Scientist: The target is the host nuclease inhibitor GamL: MNAYQLQDYIEDQRIKQSDAELERQNWIDNRAEEILSEYPDGPESFAGFNLPESVRMGLYTSKAKDAYNEFITVMAWERAETEWNDKYGWAA

The starting design is a 65-residue minibinder: RRRRASAFRSPRVRRAFRAFLRELFRSVPGLSPRLLLASFDSQGGRFRDEDEEELFREVIRELAA

In silico complex, binder last:
């Protein structure tokens, strides 16, 4: 094997690894979006059932909603990543 | 030994939930950890599973301390 053949082989392996990483990330993103859609749209549905009305009205603020959306996003992606590892991690 | 859902044991998830609750208590007048726990107790069956419920209760109790 000459130097050009070795360099081509190394580059091909990097491309295959990059493609596999892309496939993994696409699966995780798609699964996470499914999981995310199962959460309530806002924190008021999450925490508001027996709260006094004045407190419940505070849950509609953009700050409260933004913080909620950030949390369920992290949760959804972590759950999807866990599912990928459970499904494919031992087979790799 | 039964593994609870590993996503809910993740430090990243716990930090995100802690940050969310801190913002709620800061920006929602009258909301407290005790009041939120009482609301969760009255909302039976809304959690996706037992491990999710346990995460929420553990972190809320931590903030109530």
């Amino acid at each position: 094997m000459n130097a050009y053949q070795l360099q081509d082989y190394i580059e091909d392996q990097r491309i295959k690894q990059s493609d596999a990483e892309l496939e993994r990330q696409n699966w995780i993103d798609n699964r996470a979006e499914e999981i995310l859609s199962e959460y309530p749209d806002g924190p008021e549905s999450f925490a508001g059932f027996n709260l006094p009305e004045s407190v419940r009205m505070g849950l509609y603020t953009s700050k409260a909603k933004d913080a909620y959306n950030e949390f369920i996003t992290v949760m959804a992606w972590e759950r999807a990543e866990t599912e990928w590892n459970d499904k494919y991690g031992w087979a790799a | 030994r039964r593994r609870r859902a590993s996503a809910f044991r993740s430090p990243r998830v716990r930090r995100a939930f802690r940050a969310f609750l801190r913002e709620l208590f800061r920006s929602v007048p009258g909301l407290s950890p005790r009041l939120l726990l009482a609301s969760f107790d009255s909302q039976g069956g809304r959690f996706r599973d037992e491990d999710e419920e346990e995460l929420f209760r553990e972190v809320i109790r931590e903030l109530a301390a």

Where do they meet?

Colleague: The binder's first helix lies against target Phe46, Phe71, Val74 and Met75. The following loop and second helix cover target Leu51 and Val55, while charged binder residues meet target Glu78 and Arg79. All structures and outcomes here are computed, not measured. Edits carry forward only when a mutant improves on the running best.

Scientist: Is the R12N, F20I mutant a weaker or stronger partner for the target?

Colleague: Weaker, the prediction says. Binder Asn12 gives up arginine's salt bridge to target Glu78 and its contact with Val74. Binder Ile20 no longer reaches target Pro43, Phe46 or Tyr68 as the phenyl ring does. Either loss could be responsible.

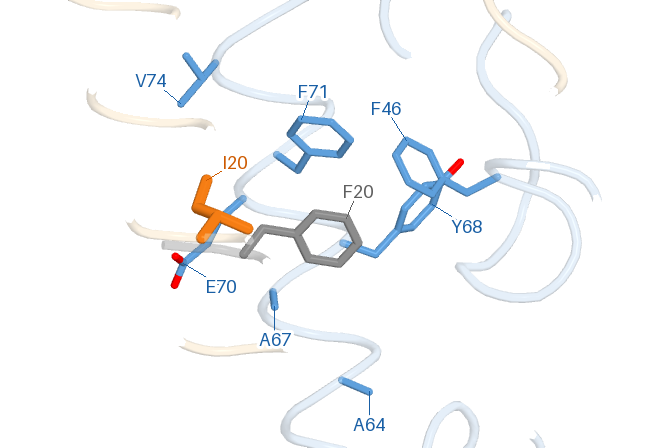
F20I, with the old side chain gray, the new one orange, and target residues including Phe46, Tyr68 and Phe71 blue. Dashes in these pictures mark polar contacts in a single prediction; some don't hold up in repeat predictions, and the text doesn't count them.

Scientist: Does the A7R, F20W, L36I mutant lose or gain affinity?

Colleague: It loses predicted affinity. Binder position 7 lets go of target Glu78 and Arg79, and position 36 of target Ala47. Binder Trp20 keeps all of phenylalanine's neighbours, so the larger ring isn't clearly to blame.

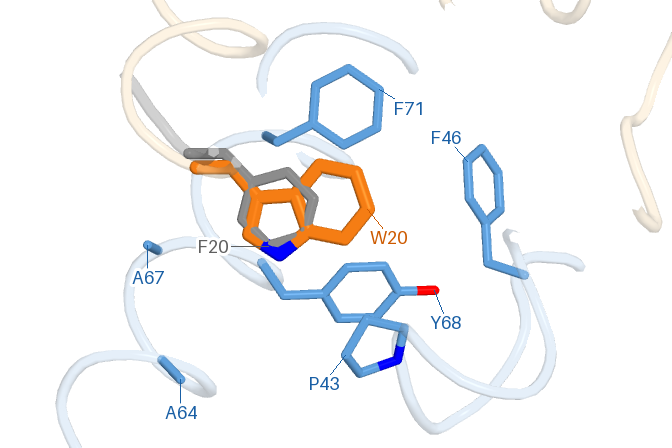
F20W among target Pro43, Phe46, Tyr68 and Phe71.

Scientist: Is the S27D, S42A, R46D version a better binder?

Colleague: No, it's modelled as on par. Binder Ala42 cannot keep serine's hydrogen bond to target Asn50, but binder Asp27 now reaches target Lys63. Binder Asp46 trades contact with target Phe46 for a backbone hydrogen bond to Ser45. These changes may cancel.

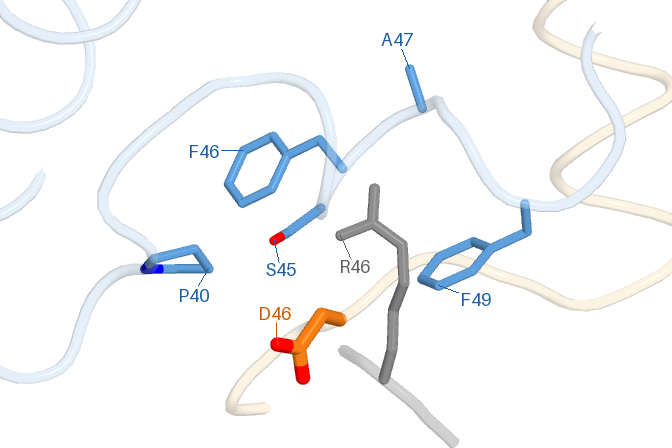
R46D near target Pro40, Ser45 and Phe46.

Scientist: Is Q43R expected to increase affinity?

Colleague: No change is expected. The binder's glutamine rests against target Phe49, whereas arginine only grazes Asn50. Binder Leu36 and Phe40 take over the Phe49 contact, perhaps compensating.

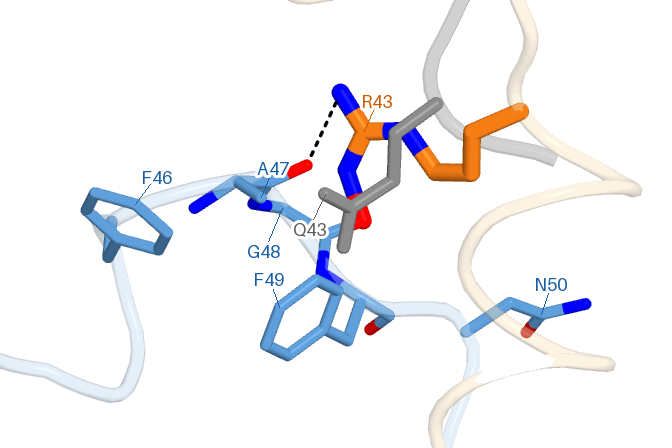
Q43R beside target Phe49 and Asn50.

Scientist: Do A7L, A16L and E52R make a weaker or stronger partner?

Colleague: Far weaker, by prediction. Both leucines keep the alanines' contacts, but binder position 52 loses its hydrogen bond to target Tyr39 and meets Phe46 instead. Adding positive charge near target Arg79 is a plausible cause, though the bulkier leucines could contribute.

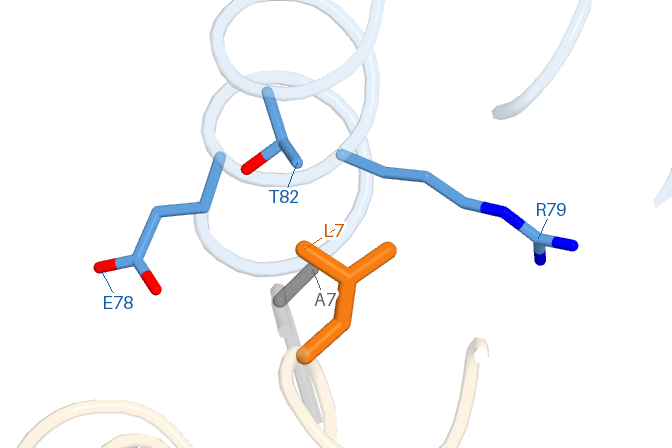
A7L beside target Glu78, Arg79 and Thr82.

Scientist: Does S39A lose or gain affinity?

Colleague: Neither, as computed. Without its hydroxyl, binder position 39 loses a hydrogen bond to the backbone of target Ala47. Alanine still touches target Leu51 and adds Asn50, possibly offsetting that.

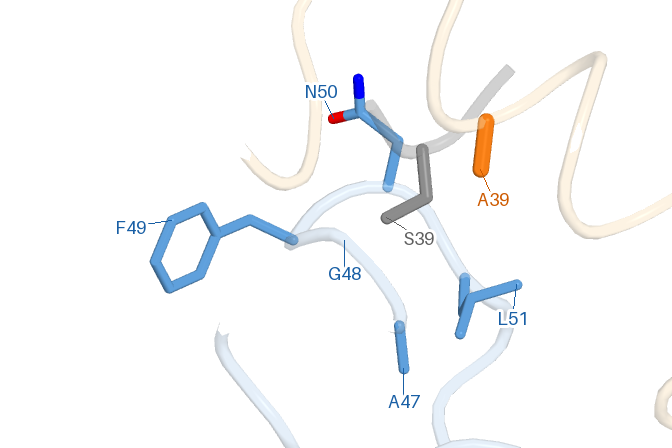
S39A near target Ala47, Asn50 and Leu51.

Scientist: Is F40A a better binder than the running best?

Colleague: No, they're predicted to be level. Removing the binder's ring ends its contact with target Phe46, which seems dispensable, perhaps because binder Phe17, Phe20 and Phe56 also cover that residue.

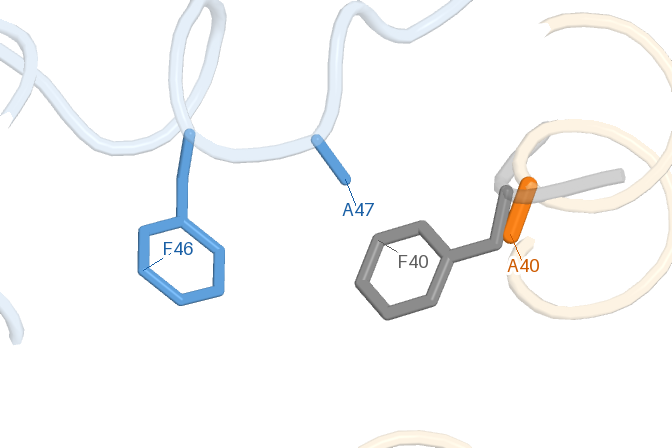
F40A beside target Phe46 and Ala47.

Scientist: Should F20V with V28H increase affinity?

Colleague: No, a decrease is expected. Binder Val20 retains only target Ala67 and Phe71. Binder His28 gains hydrogen bonds to the target backbone at Ser54 and Val55 but loses valine's contact with Leu59. The lost hydrophobic packing probably outweighs the new bonds.

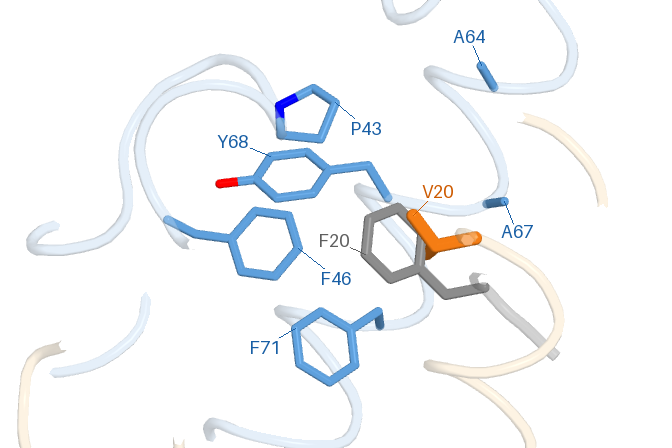
F20V among target Phe46, Ala67, Tyr68 and Phe71.

Scientist: Is the R46Y, F56Y mutant weaker or stronger?

Colleague: Stronger in the prediction, so it becomes the running best. Binder position 46 moves from target Phe46 to Pro40, and aromatic rings often sit well on proline. Binder Tyr56 keeps phenylalanine's contacts with target Phe46, Phe71 and Met75. Neither edit can be credited separately.

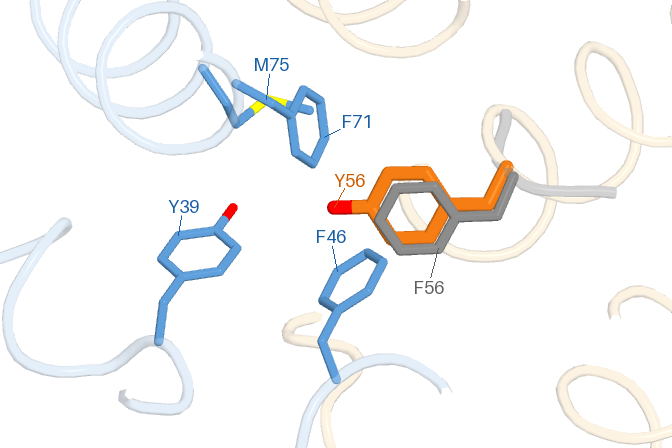
F56Y among target Tyr39, Phe46, Phe71 and Met75.

Scientist: On that background, does S39A lose or gain affinity?

Colleague: Neither gain nor loss is predicted. The binder again exchanges its hydrogen bond to target Ala47 for contact with Asn50, while staying against Leu51.

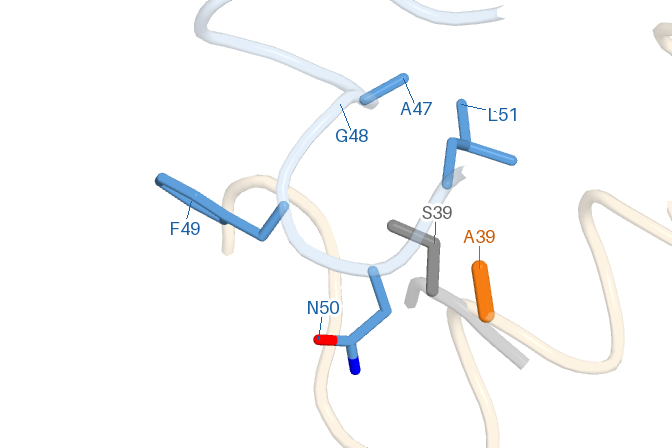
S39A beside the target stretch from Ala47 to Leu51.

Scientist: Do F20W, L36F and E52R give a better binder?

Colleague: No, a poorer one, as modelled. Binder Trp20 keeps the same neighbours, and binder Phe36 shifts from target Ala47 to Phe46. Binder Arg52 loses glutamate's hydrogen bond to target Tyr39 and turns a salt bridge with Arg79 into a meeting of positive charges. That repulsion is a likely contributor.

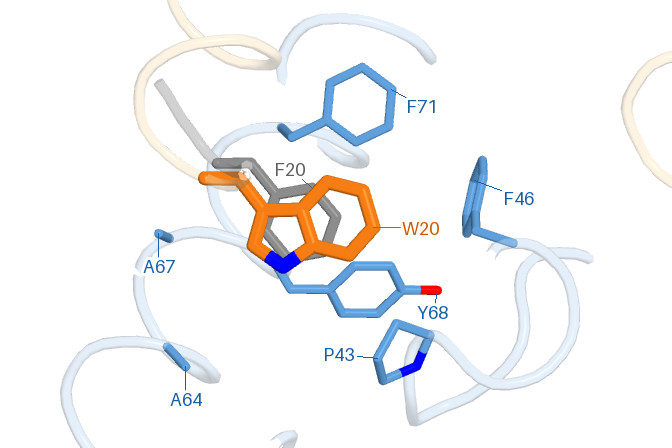
F20W with target Pro43, Phe46, Ala67 and Phe71.

Scientist: Are F8V, L35P and Y56M expected to raise affinity?

Colleague: No, it's expected to stay about the same. Binder Val8 now only brushes target Met75 and Arg79, binder Pro35 leaves target Leu51 and Pro52, and binder Met56 drops target Met75 while keeping Phe46 and Phe71. The contacts don't explain why this costs so little.

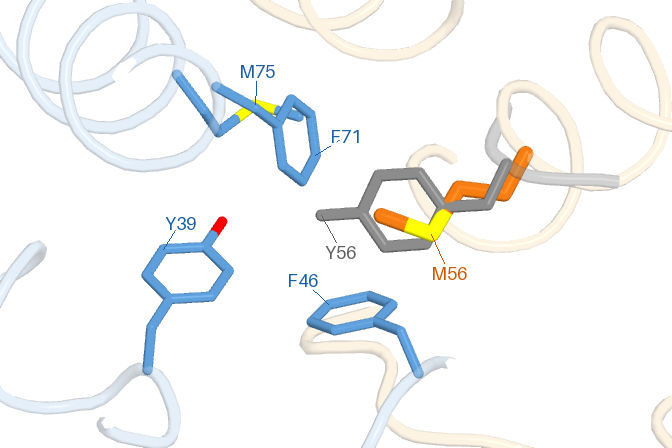
Y56M among target Tyr39, Phe46, Phe71 and Met75.

Scientist: Is L31G a weaker or stronger partner?

Colleague: Weaker, as computed. Binder Leu31 covers target Leu51 and Val55, and glycine has no side chain to do so. Neighbouring binder residues lose contacts too, suggesting that the leucine also steadies this loop.

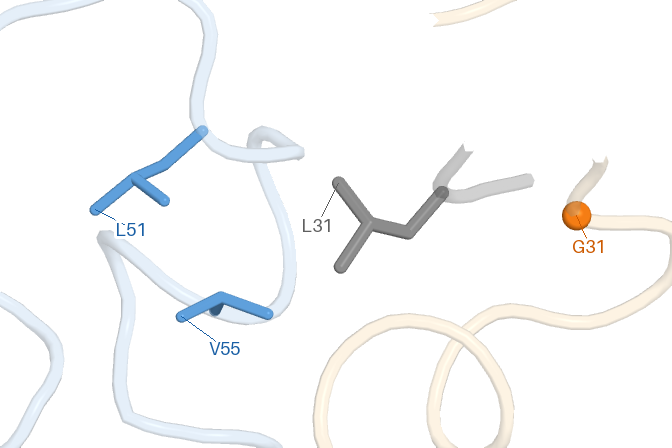
L31G beside target Leu51 and Val55.

Scientist: Does F25V lose or gain affinity?

Colleague: It gains predicted affinity and joins both tyrosines in the running best. Neither side chain at binder position 25 makes lasting contact with the target, so the effect is presumably indirect. Binder Ser10 gains a hydrogen bond to target Glu78 and binder Leu35 leaves target Pro52, but that doesn't establish a cause.

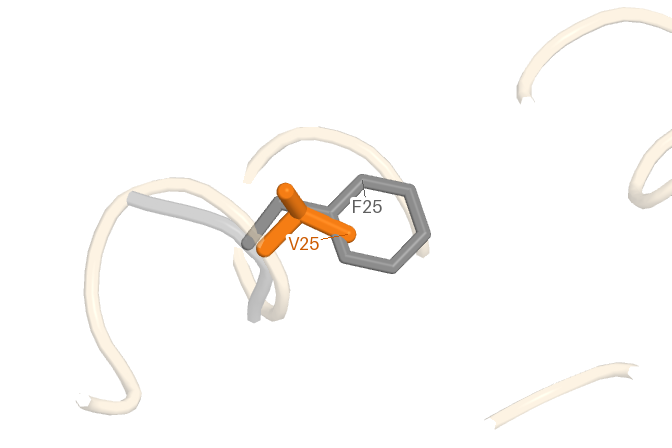
F25V, with no target residue close enough to be drawn.

Scientist: Is the S6Y, R12P version a better binder?

Colleague: No, it's predicted to be far poorer. Binder position 6 loses only a glancing contact with target Thr82. Binder Pro12 forfeits the salt bridge to target Glu78 and most of the contact with Val74, and may distort the start of the helix. That makes proline the likelier culprit.

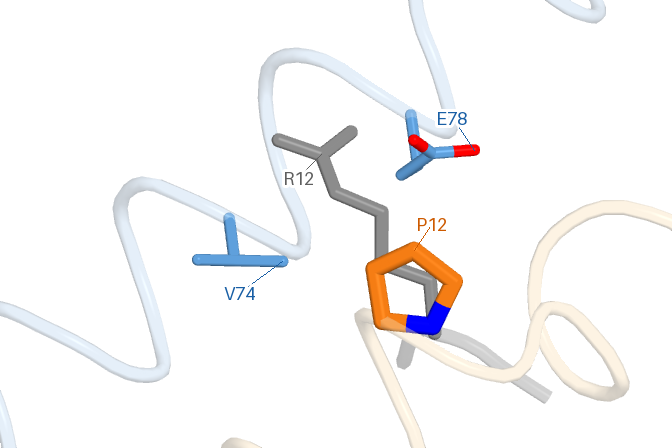
R12P beside target Val74 and Glu78.

Scientist: With Val25 now in the binder, is S39A expected to increase affinity?

Colleague: No, this time a decrease is expected. Alanine touches target Ala47 and Leu51 but loses the backbone hydrogen bond, now without gaining Asn50. That missing compensation might explain the difference, and the hydroxyl's value seems to depend on the background.

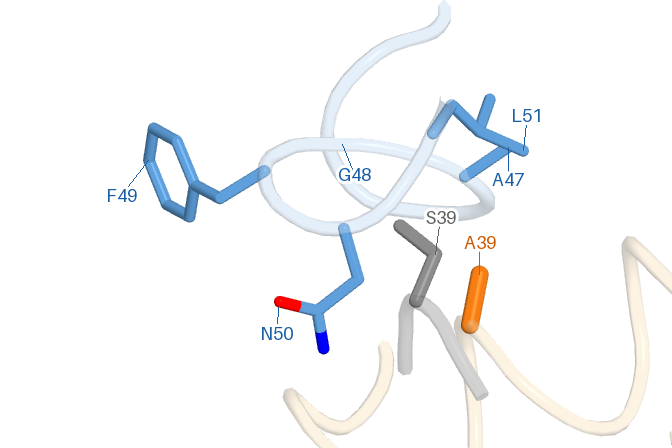
S39A with target Ala47, Asn50 and Leu51.

Scientist: Do F8A, E23R and L31F make a weaker or stronger partner?

Colleague: Stronger, the prediction says, and all three are kept. Binder Arg23 stays against target Ala67 and adds a salt bridge to Glu70, which glutamate could not form. Binder Phe31 holds target Val55 but not Leu51, and binder Ala8 gives up target Met75 and Arg79. The charge pairing is an appealing explanation, though no mutant isolates it.

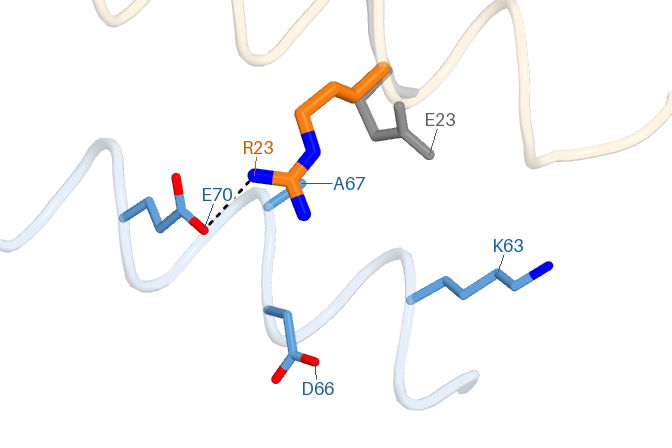
E23R near target Lys63, Asp66, Ala67 and Glu70.

Scientist: Which design is best overall?

Colleague: The one carrying F8A, E23R, F25V, L31F, R46Y and F56Y. It is predicted to be far better than the start, with a confidently modelled interface.

Its sequence is: RRRRASAARSPRVRRAFRAFLRRLVRSVPGFSPRLLLASFDSQGGYFRDEDEEELYREVIRELAA

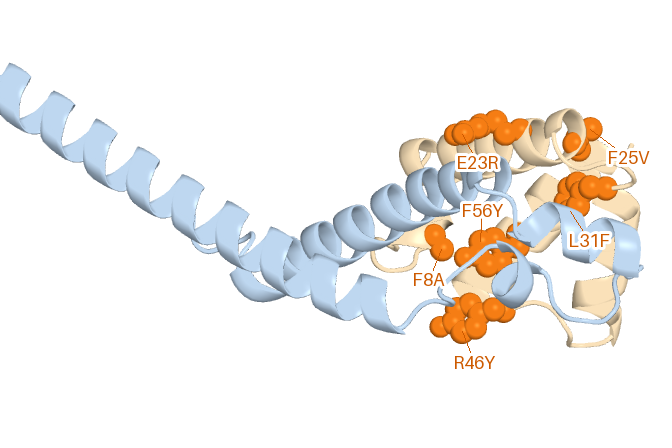
The final complex, with the target pale blue, the binder pale orange and side chains that differ from the start as orange spheres.

Scientist: So what does this target want from a binder?

Colleague: The predictions favor an aromatic centre, with binder Phe17, Phe20 and Tyr56 against target Phe46 and Phe71. Every mutant replacing Phe20 fares worse, though always alongside other edits. They also favor a large hydrophobic side chain at binder position 31 over target Val55, and valine over phenylalanine at binder position 25, outside the interface.

Around that centre they favor matched charges: binder Arg12 with target Glu78, binder Arg23 with target Glu70, and binder Glu52 with target Arg79. The best design also places binder Tyr46 on target Pro40 and keeps binder Ser39 bonded to the target backbone. Binder positions 8, 40 and 43 look more forgiving. The predictions argue against glycine at binder position 31 and, from combined edits only, against losing Arg12, shrinking Phe20 or putting a positive charge at position 52.